Target, the invasion associated locus B (IalB) protein from Xanthobacteraceae: MIGRTAIALSVMFLASTGAMAAKPTAMGEYKDWSAWRFNVDGKPQCYTISTPTSAKPERLTHGDVTFFVTALPDTAQRTEVSFQTGYNFASGSQVVASIGDDKFVMMTEGSSAWLRRAEREPAFLEALRGGSEMNISATSARGNDTSYVFSLNGVTAATNRILSGCR

Starting design, a three-helix minibinder of 79 residues: MKTEKEMILEELEEVIRIAEEVLKNRNTERGKRLLRWVILFYTRVVIMGDDDEIDEEDEEYILETLEELIEKLRKFLNS

Backbone model:
Amino acid sequence: MIGRTAIALSVMFLASTGAMAAKPTAMGEYKDWSAWRFNVDGKPQCYTISTPTSAKPERLTHGDVTFFVTALPDTAQRTEVSFQTGYNFASGSQVVASIGDDKFVMMTEGSSAWLRRAEREPAFLEALRGGSEMNISATSARGNDTSYVFSLNGVTAATNRILSGCR
Amino acid sequence: MKTEKEMILEELEEVIRIAEEVLKNRNTERGKRLLRWVILFYTRVVIMGDDDEIDEEDEEYILETLEELIEKLRKFLNS
């Protein structure tokens, strides 16, 4: 209905050749992490995702909250992390991910967050692989402090799969 | 009759197709990150719920996010 204003992008009419739309396909389930593939211009993009085991405060509507690790095989970073929520982050706020004693600061825009310093991506990947839980804290645009717990069970197998499957 | 989830996925597929075409002409790091983000968001919608329905709150959020994506793409095209 009113939300069909996003459909206005379809008005930008590309004279497409009828190219088939790619869809994400599951590559496997690794305990609490699933691996996925999406082909772009004949080249695969592979990523693994998980959702929280705990979201607080429980009384708030958090929407769909998802953490991603994307394989970047042609880069020194090897992977890129991303965090997405069902709400917008407070403007200028930062998201903090903690795995044991390791902390990673993520920049925000809208409902998305990514690692503030790309050179920390390898350290983040190693922390994910070495940990059992990840705690993420954020601030919503409405001023609510939110927090999430992610299980890291299976993330090592999932990240191995996406790195080997996207070469 | 298409479900709301199917309609949203079709719109996201079109956004991805347009972003791919733009990147052929303006291959920037910002544009590549935007495309990666759209693909991740598409995957969220694919896995959201096991049925053909998205609840009203999730639908409203998804549609607002699509509007933001379109605006980002529009700004990218005009830069």
């Amino acid at each position: 209905m009113i939300g069909r204003t996003a459909i206005a992008l379809s008005v930008m009419f590309l004279a497409s050749t009828g190219a088939m739309a790619a869809k994400p396909t599951a590559m496997g389930e690794y305990k609490d992490w699933s691996a996925w593939r999406f082909n772009v211009d004949g080249k695969p993009q592979c990523y693994t995702i998980s959702t929280p085991t705990s979201a607080k405060p429980e009384r708030l509507t958090h929407g769909d909250v998802t953490f991603f690790v994307t394989a970047l095989p042609d880069t020194a970073q090897r992977t890129e992390v991303s965090f997405q929520t069902g709400y917008n982050f407070a403007s200028g706020s930062q998201v903090v991910a903690s795995i044991g004693d390791d902390k990673f600061v993520m920049m925000t825009e809208g409902s998305s967050a990514w690692l503030r310093r790309a050179e920390r991506e390898p350290a983040f990947l190693e922390a994910l692989r070495g940990g059992s839980e990840m705690n993420i804290s954020a601030t919503s645009a409405r001023g609510n402090d939110t927090s999430y717990v992610f299980s890291l069970n299976g993330v090592t197998a999932a990240t191995n799969r996406i790195l080997s499957g996207c070469r | 009759m298409k479900t709301e989830k199917e309609m949203i996925l079709e719109e996201l597929e079109e956004v991805i197709r347009i972003a791919e075409e733009v990147l052929k002409n303006r291959n920037t790091e910002r544009g590549k990150r935007l495309l990666r983000w759209v693909i991740l968001f598409y995957t969220r919608v694919v896995i959201m719920g096991d049925d053909d329905e998205i609840d009203e709150e999730d639908e409203e959020y998804i549609l607002e996010t699509l509007e933001e994506l379109i605006e980002k793409l529009r700004k990218f095209l005009n830069s």

The site is a face of beta strands bordered by loops. The target offers aromatics (Trp36, Phe38, Tyr47, Phe68, Trp114), polar side chains (Thr70, Ser82, Gln84) and acids (Asp64, Glu80, Glu109), and the binder lays helix 2 across them. All structures and binding outcomes here are computed predictions, with nothing measured. Each step applies its swaps to the incumbent, the best binder so far, and is compared with it.

Step 1 is Y61F, in helix 3, and predicted affinity increases. Tyr61 hydrogen-bonds to the target's Ser111 and Thr85 backbone. Phe61 gives up those bonds, stays against Gly86 and Ser111, and reaches Tyr87. Burying a hydroxyl means stripping it of water, so these loops may be better served by a plain ring. This variant becomes the incumbent.

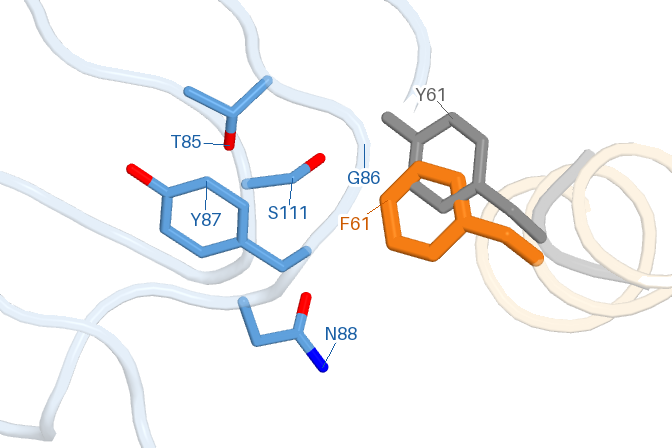
Y61F beside target Thr85, Gly86, Tyr87 and Ser111, with the old side chain gray, the new one orange and the target's residues blue. Dashes in these pictures mark polar contacts in a single prediction; the text counts only contacts that most of the models share.

Step 2, K72L in helix 3, leaves predicted affinity about level. Lys72 forms a salt bridge with target Glu109, which leucine only grazes. That charge pair seems to be worth little, and the swap is not kept.

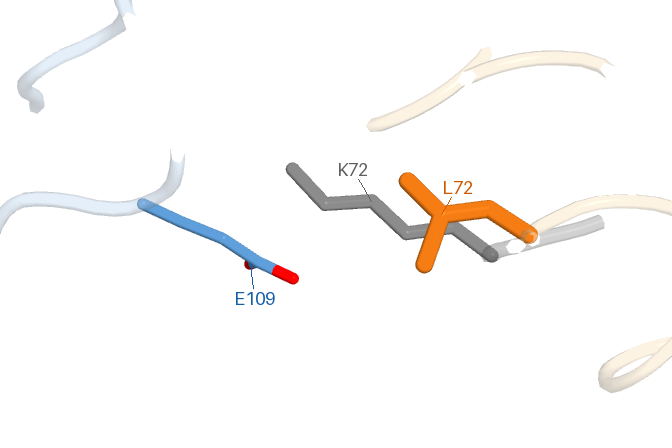
K72L near target Glu109.

In step 3, T43W + V46I in helix 2 scores far below the incumbent. Thr43 fits against target Pro24, Trp36 and Tyr47, hydrogen-bonding to the tyrosine. Tryptophan touches more of the surface, but the bond is lost and the binder moves. Ile46 meets target Pro24 just as valine does. Crowding at position 43 is the likelier cause, though neither swap is tested alone.

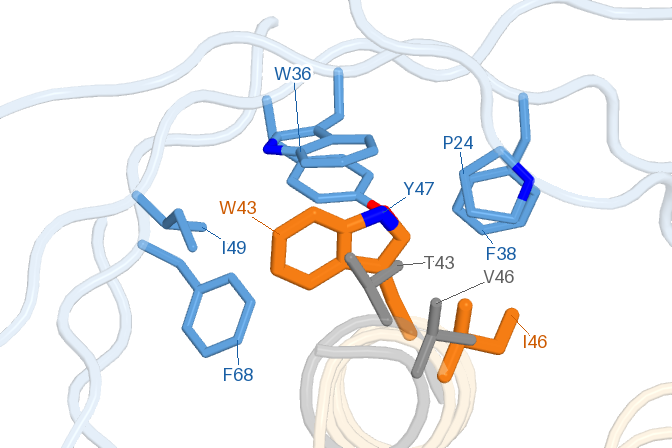
T43W + V46I among target Pro24, Trp36, Phe38, Tyr47, Ile49 and Phe68.

Step 4 makes E13W in helix 1, and the predicted effect is neutral. A salt bridge to target Lys23 gives way to ring contacts with Ala21, Ala22 and Phe38 as the binder repositions. Gain and loss may cancel, and Glu13 stays.

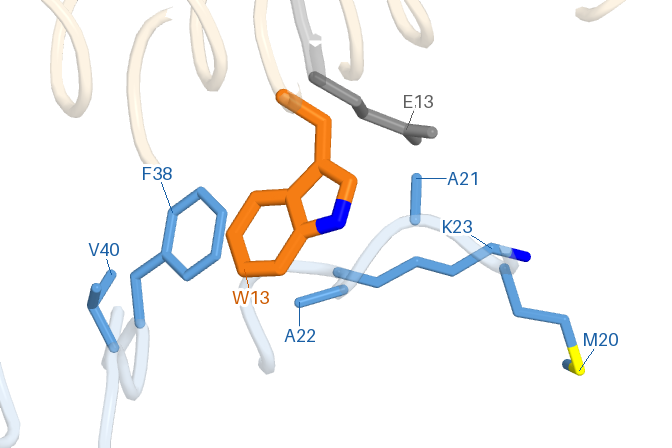
E13W beside target Ala21, Ala22, Lys23 and Phe38.

Step 5, W37R + F61Y, is predicted to destabilize the complex. On helix 2, Trp37 rests on target Gln84 and Ser112 and hydrogen-bonds to the serine; arginine trades this for a salt bridge with target Glu109. Tyr61 recovers its original contacts. Since tyrosine already scores below phenylalanine there, the arginine's share is unclear.

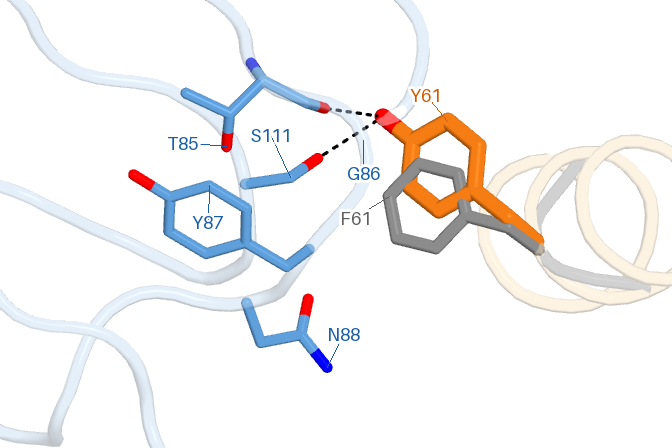
F61Y with target Thr85, Gly86, Tyr87 and Ser111.

With M48K + F61H in step 6, predicted affinity decreases. Lys48, in the loop after helix 2, leans on target Asp64 as methionine does, without forming a salt bridge. His61 keeps target Gly86 but loses Tyr87 and Ser111, and the binder shifts. A smaller, more polar ring probably covers these loops less well, although the lysine may contribute.

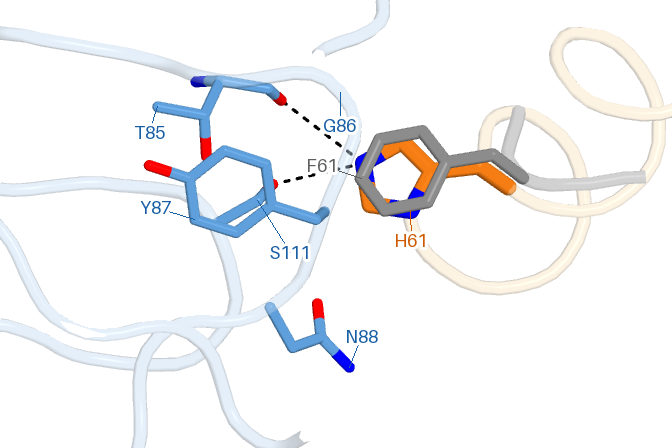
F61H with target Gly86, Tyr87 and Ser111.

Step 7 brings R36N + I39V to helix 2, with a negative predicted effect. Arg36 reaches target Gln45 and Leu72 and pairs with Glu80, while asparagine hardly reaches the surface. Val39 holds on to target Phe38 and Val40 but lacks isoleucine's contacts with Gln45 and Tyr47. Both swaps shorten a side chain, and either could account for the drop.

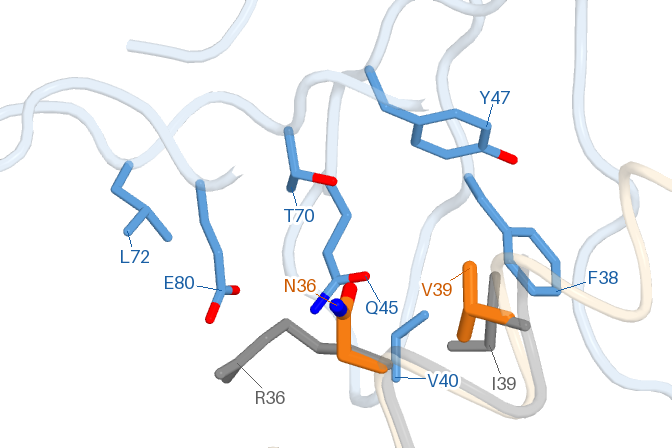
R36N + I39V facing target Phe38, Val40, Gln45, Tyr47, Leu72 and Glu80.

Step 8, I18V + E67Y, scores about even with the incumbent and is set aside. Neither Ile18 in helix 1 nor Glu67 in helix 3 has a lasting contact to lose. Val18 just brushes target Phe13, and Tyr67 finds no steady partner.

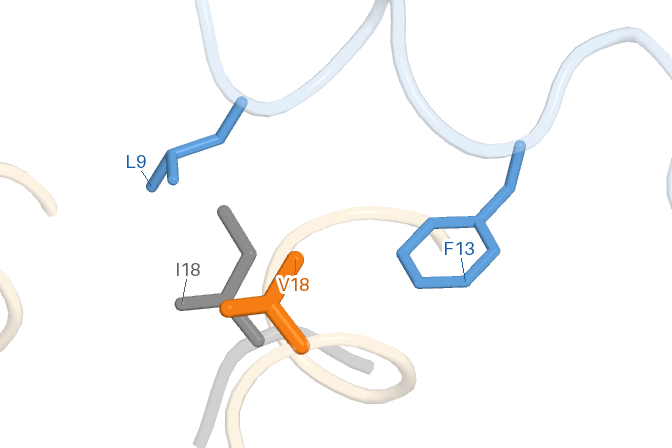
I18V near target Leu9 and Phe13.

In step 9, L40D + I70L scores below the incumbent. Leu40, in helix 2, lies against target Tyr47 and Phe68. Aspartate keeps Phe68 and bonds to Ser82 but loses Tyr47, and burying its charge beside aromatics is plausibly costly. The helix 3 swap also drops a contact with target Leu9, so the blame may be shared.

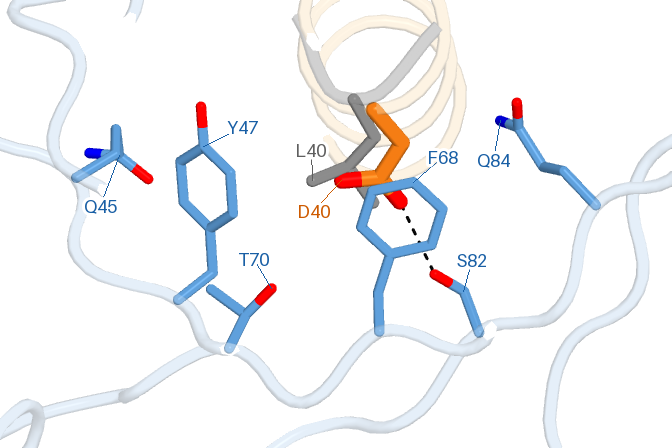
L40D among target Tyr47, Phe68, Thr70 and Ser82.

Step 10 is Y42K + T43M, and predicted affinity decreases sharply. In the incumbent, Tyr42 covers target Pro24 and Phe38 while Thr43 bonds to target Tyr47. The variant cannot be placed reliably, so there are no new contacts to read. Two long, flexible chains presumably fit this patch poorly.

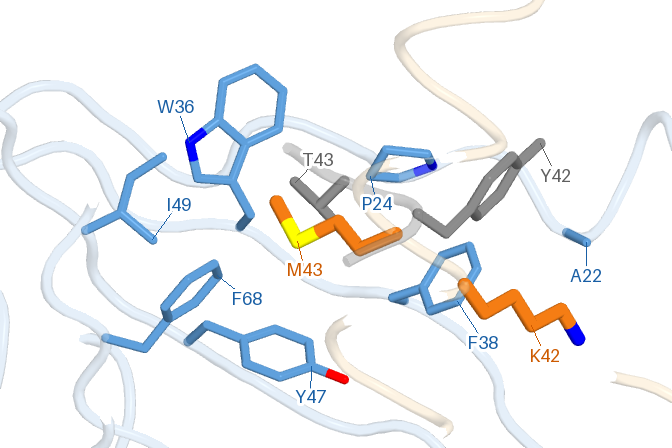
Y42K + T43M with target Pro24, Trp36, Phe38 and Tyr47.

For I47E in step 11, the predicted effect is negative. At this end of helix 2, both side chains touch target Trp36, but glutamate brings a charge to a largely nonpolar ring, a likely mismatch. Binder Ile39 and Thr43 also lose touch with target Gln45 and Pro24, respectively.

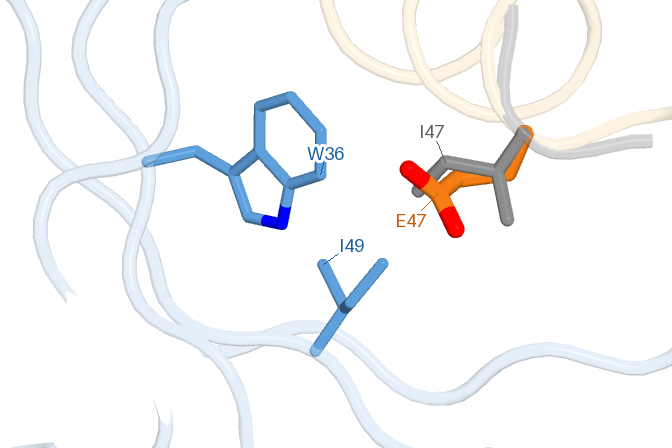
I47E beside target Trp36 and Ile49.

Step 12, L40H + R44Y in helix 2, is predicted to stabilize the complex. His40 stays on target Phe68 and hydrogen-bonds to Thr70 and Ser82. Unlike aspartate, histidine can serve these hydroxyls while neutral, which may suit the mixed surface. Tyr44 gives up arginine's salt bridge to target Asp64, but keeps a bond to its backbone and lies along Gln84, Thr85 and Gly86. The binder resettles, bringing its Arg33 onto target Trp114. The credit belongs to the pair, and both are carried forward.

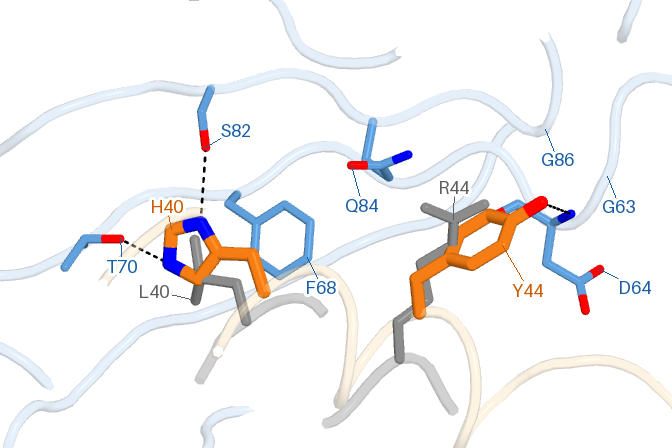
L40H + R44Y among target Asp64, Phe68, Thr70, Ser82, Gln84 and Gly86.

With G49R + F76E in step 13, predicted affinity increases. Loop residue Gly49 has a backbone hydrogen bond to target Asp64, whereas Arg49 has no persistent contact, and position 76 in helix 3 has none before or after. These local contacts don't explain the gain. It may be indirect, since the binder moves, setting its Ile39 against target Val40 and Gln45 and its His40 against target Trp114. This is the new incumbent.

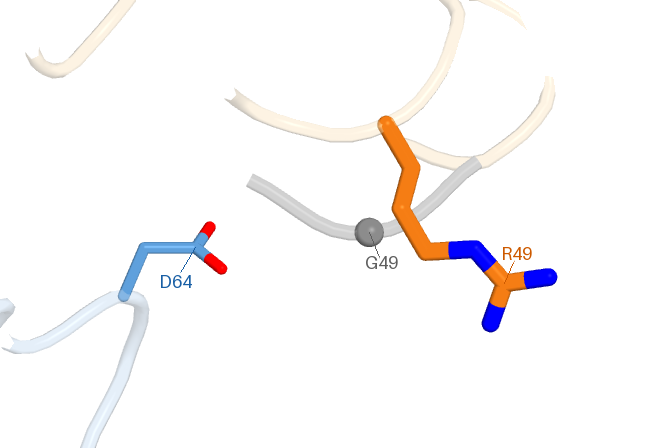
G49R near target Asp64.

Step 14, E14L + Y42D, scores far below the incumbent. Glu14 in helix 1 has no regular partner on the target, while Tyr42 covers target Lys23, Pro24 and Phe38. No trustworthy binding arrangement emerges for the variant. As in step 10, losing the ring at 42 is the main suspect, though that change is never made alone.

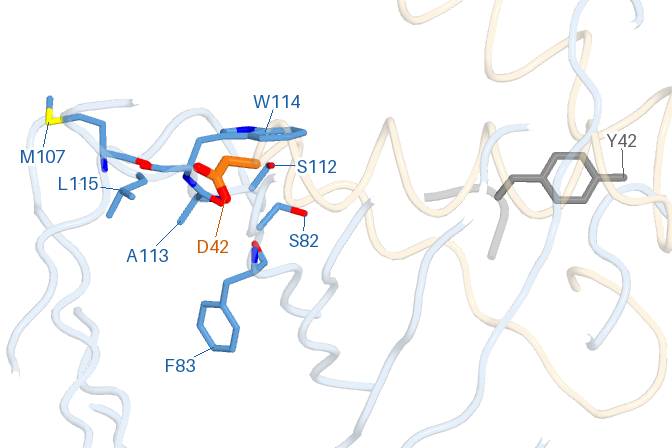
Y42D, with the variant overlaid on the earlier design's pose, and target Ser82, Phe83, Met107, Ser112 and Trp114.

Step 15 combines E11R + F61Y, and the predicted effect is negative. Position 11 in helix 1 makes no steady contact either way. Tyr61 only skims target Thr85 and Gly86, where phenylalanine sits against Gly86, Tyr87 and Ser111. Together with step 1, this points to the hydroxyl.

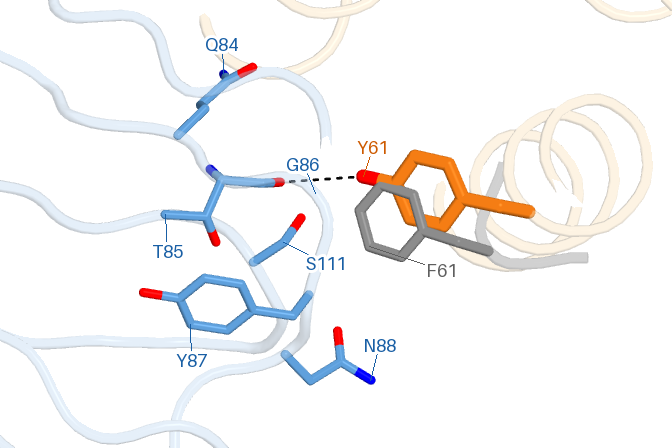
F61Y alongside target Thr85, Gly86, Tyr87 and Ser111.

In step 16, Y44N + R74I leaves predicted affinity essentially unchanged. Asn44 keeps target Asp64 and trades the ring's contacts with Gln84 and Thr85 for a hydrogen bond to Thr66. Position 74 in helix 3 remains off the interface. The binder shifts and its Arg49 pairs with target Asp64, which may compensate. The incumbent stands.

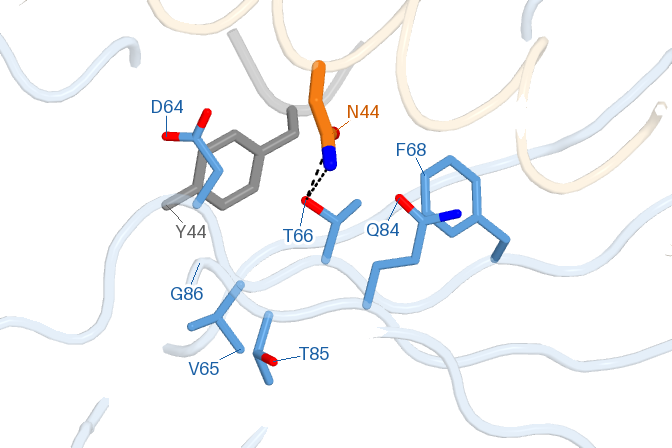
Y44N among target Asp64, Thr66, Gln84 and Thr85.

The best design overall comes from step 13 and carries L40H + R44Y + G49R + Y61F + F76E. It scores far above the start, and its interface is predicted with confidence.

Final sequence: MKTEKEMILEELEEVIRIAEEVLKNRNTERGKRLLRWVIHFYTYVVIMRDDDEIDEEDEEFILETLEELIEKLRKELNS

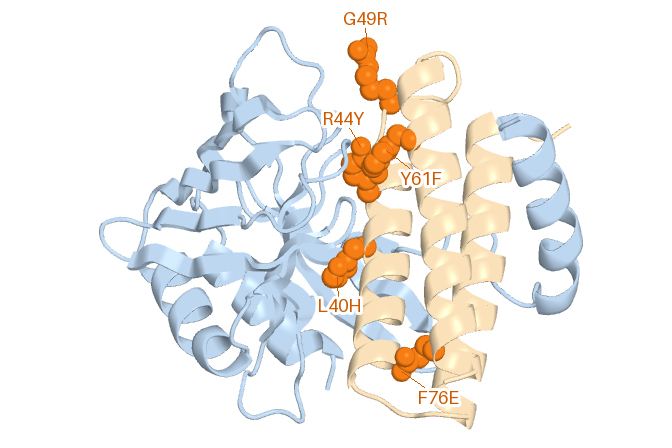
The whole final complex, with the target pale blue, the binder pale orange and side chains that differ from the start as orange spheres.

For this target, the predictions favor an interface carried by helix 2. Toward the target's Pro24, Phe38 and Tyr47, they favor Ile39, an aromatic Tyr42 and a small, hydrogen-bonding Thr43, with nonpolar Ile47 a turn further on. Alongside these, the best design sets Arg36 against target Glu80, Trp37 over target Ser112 and Trp114, and His40 by target Phe68, Thr70 and Ser82. Position 44 appears more tolerant, taking tyrosine or asparagine. On helix 3, phenylalanine is preferred at 61, while the salt bridges from positions 13 and 72 look replaceable.

The predictions disfavor a polar ring at 61 and an acid at 47. On the weaker evidence of paired swaps, they also argue against an acid at 40, shorter side chains at 36 and 39 and, with the largest losses, charge at 42 or bulk at 43.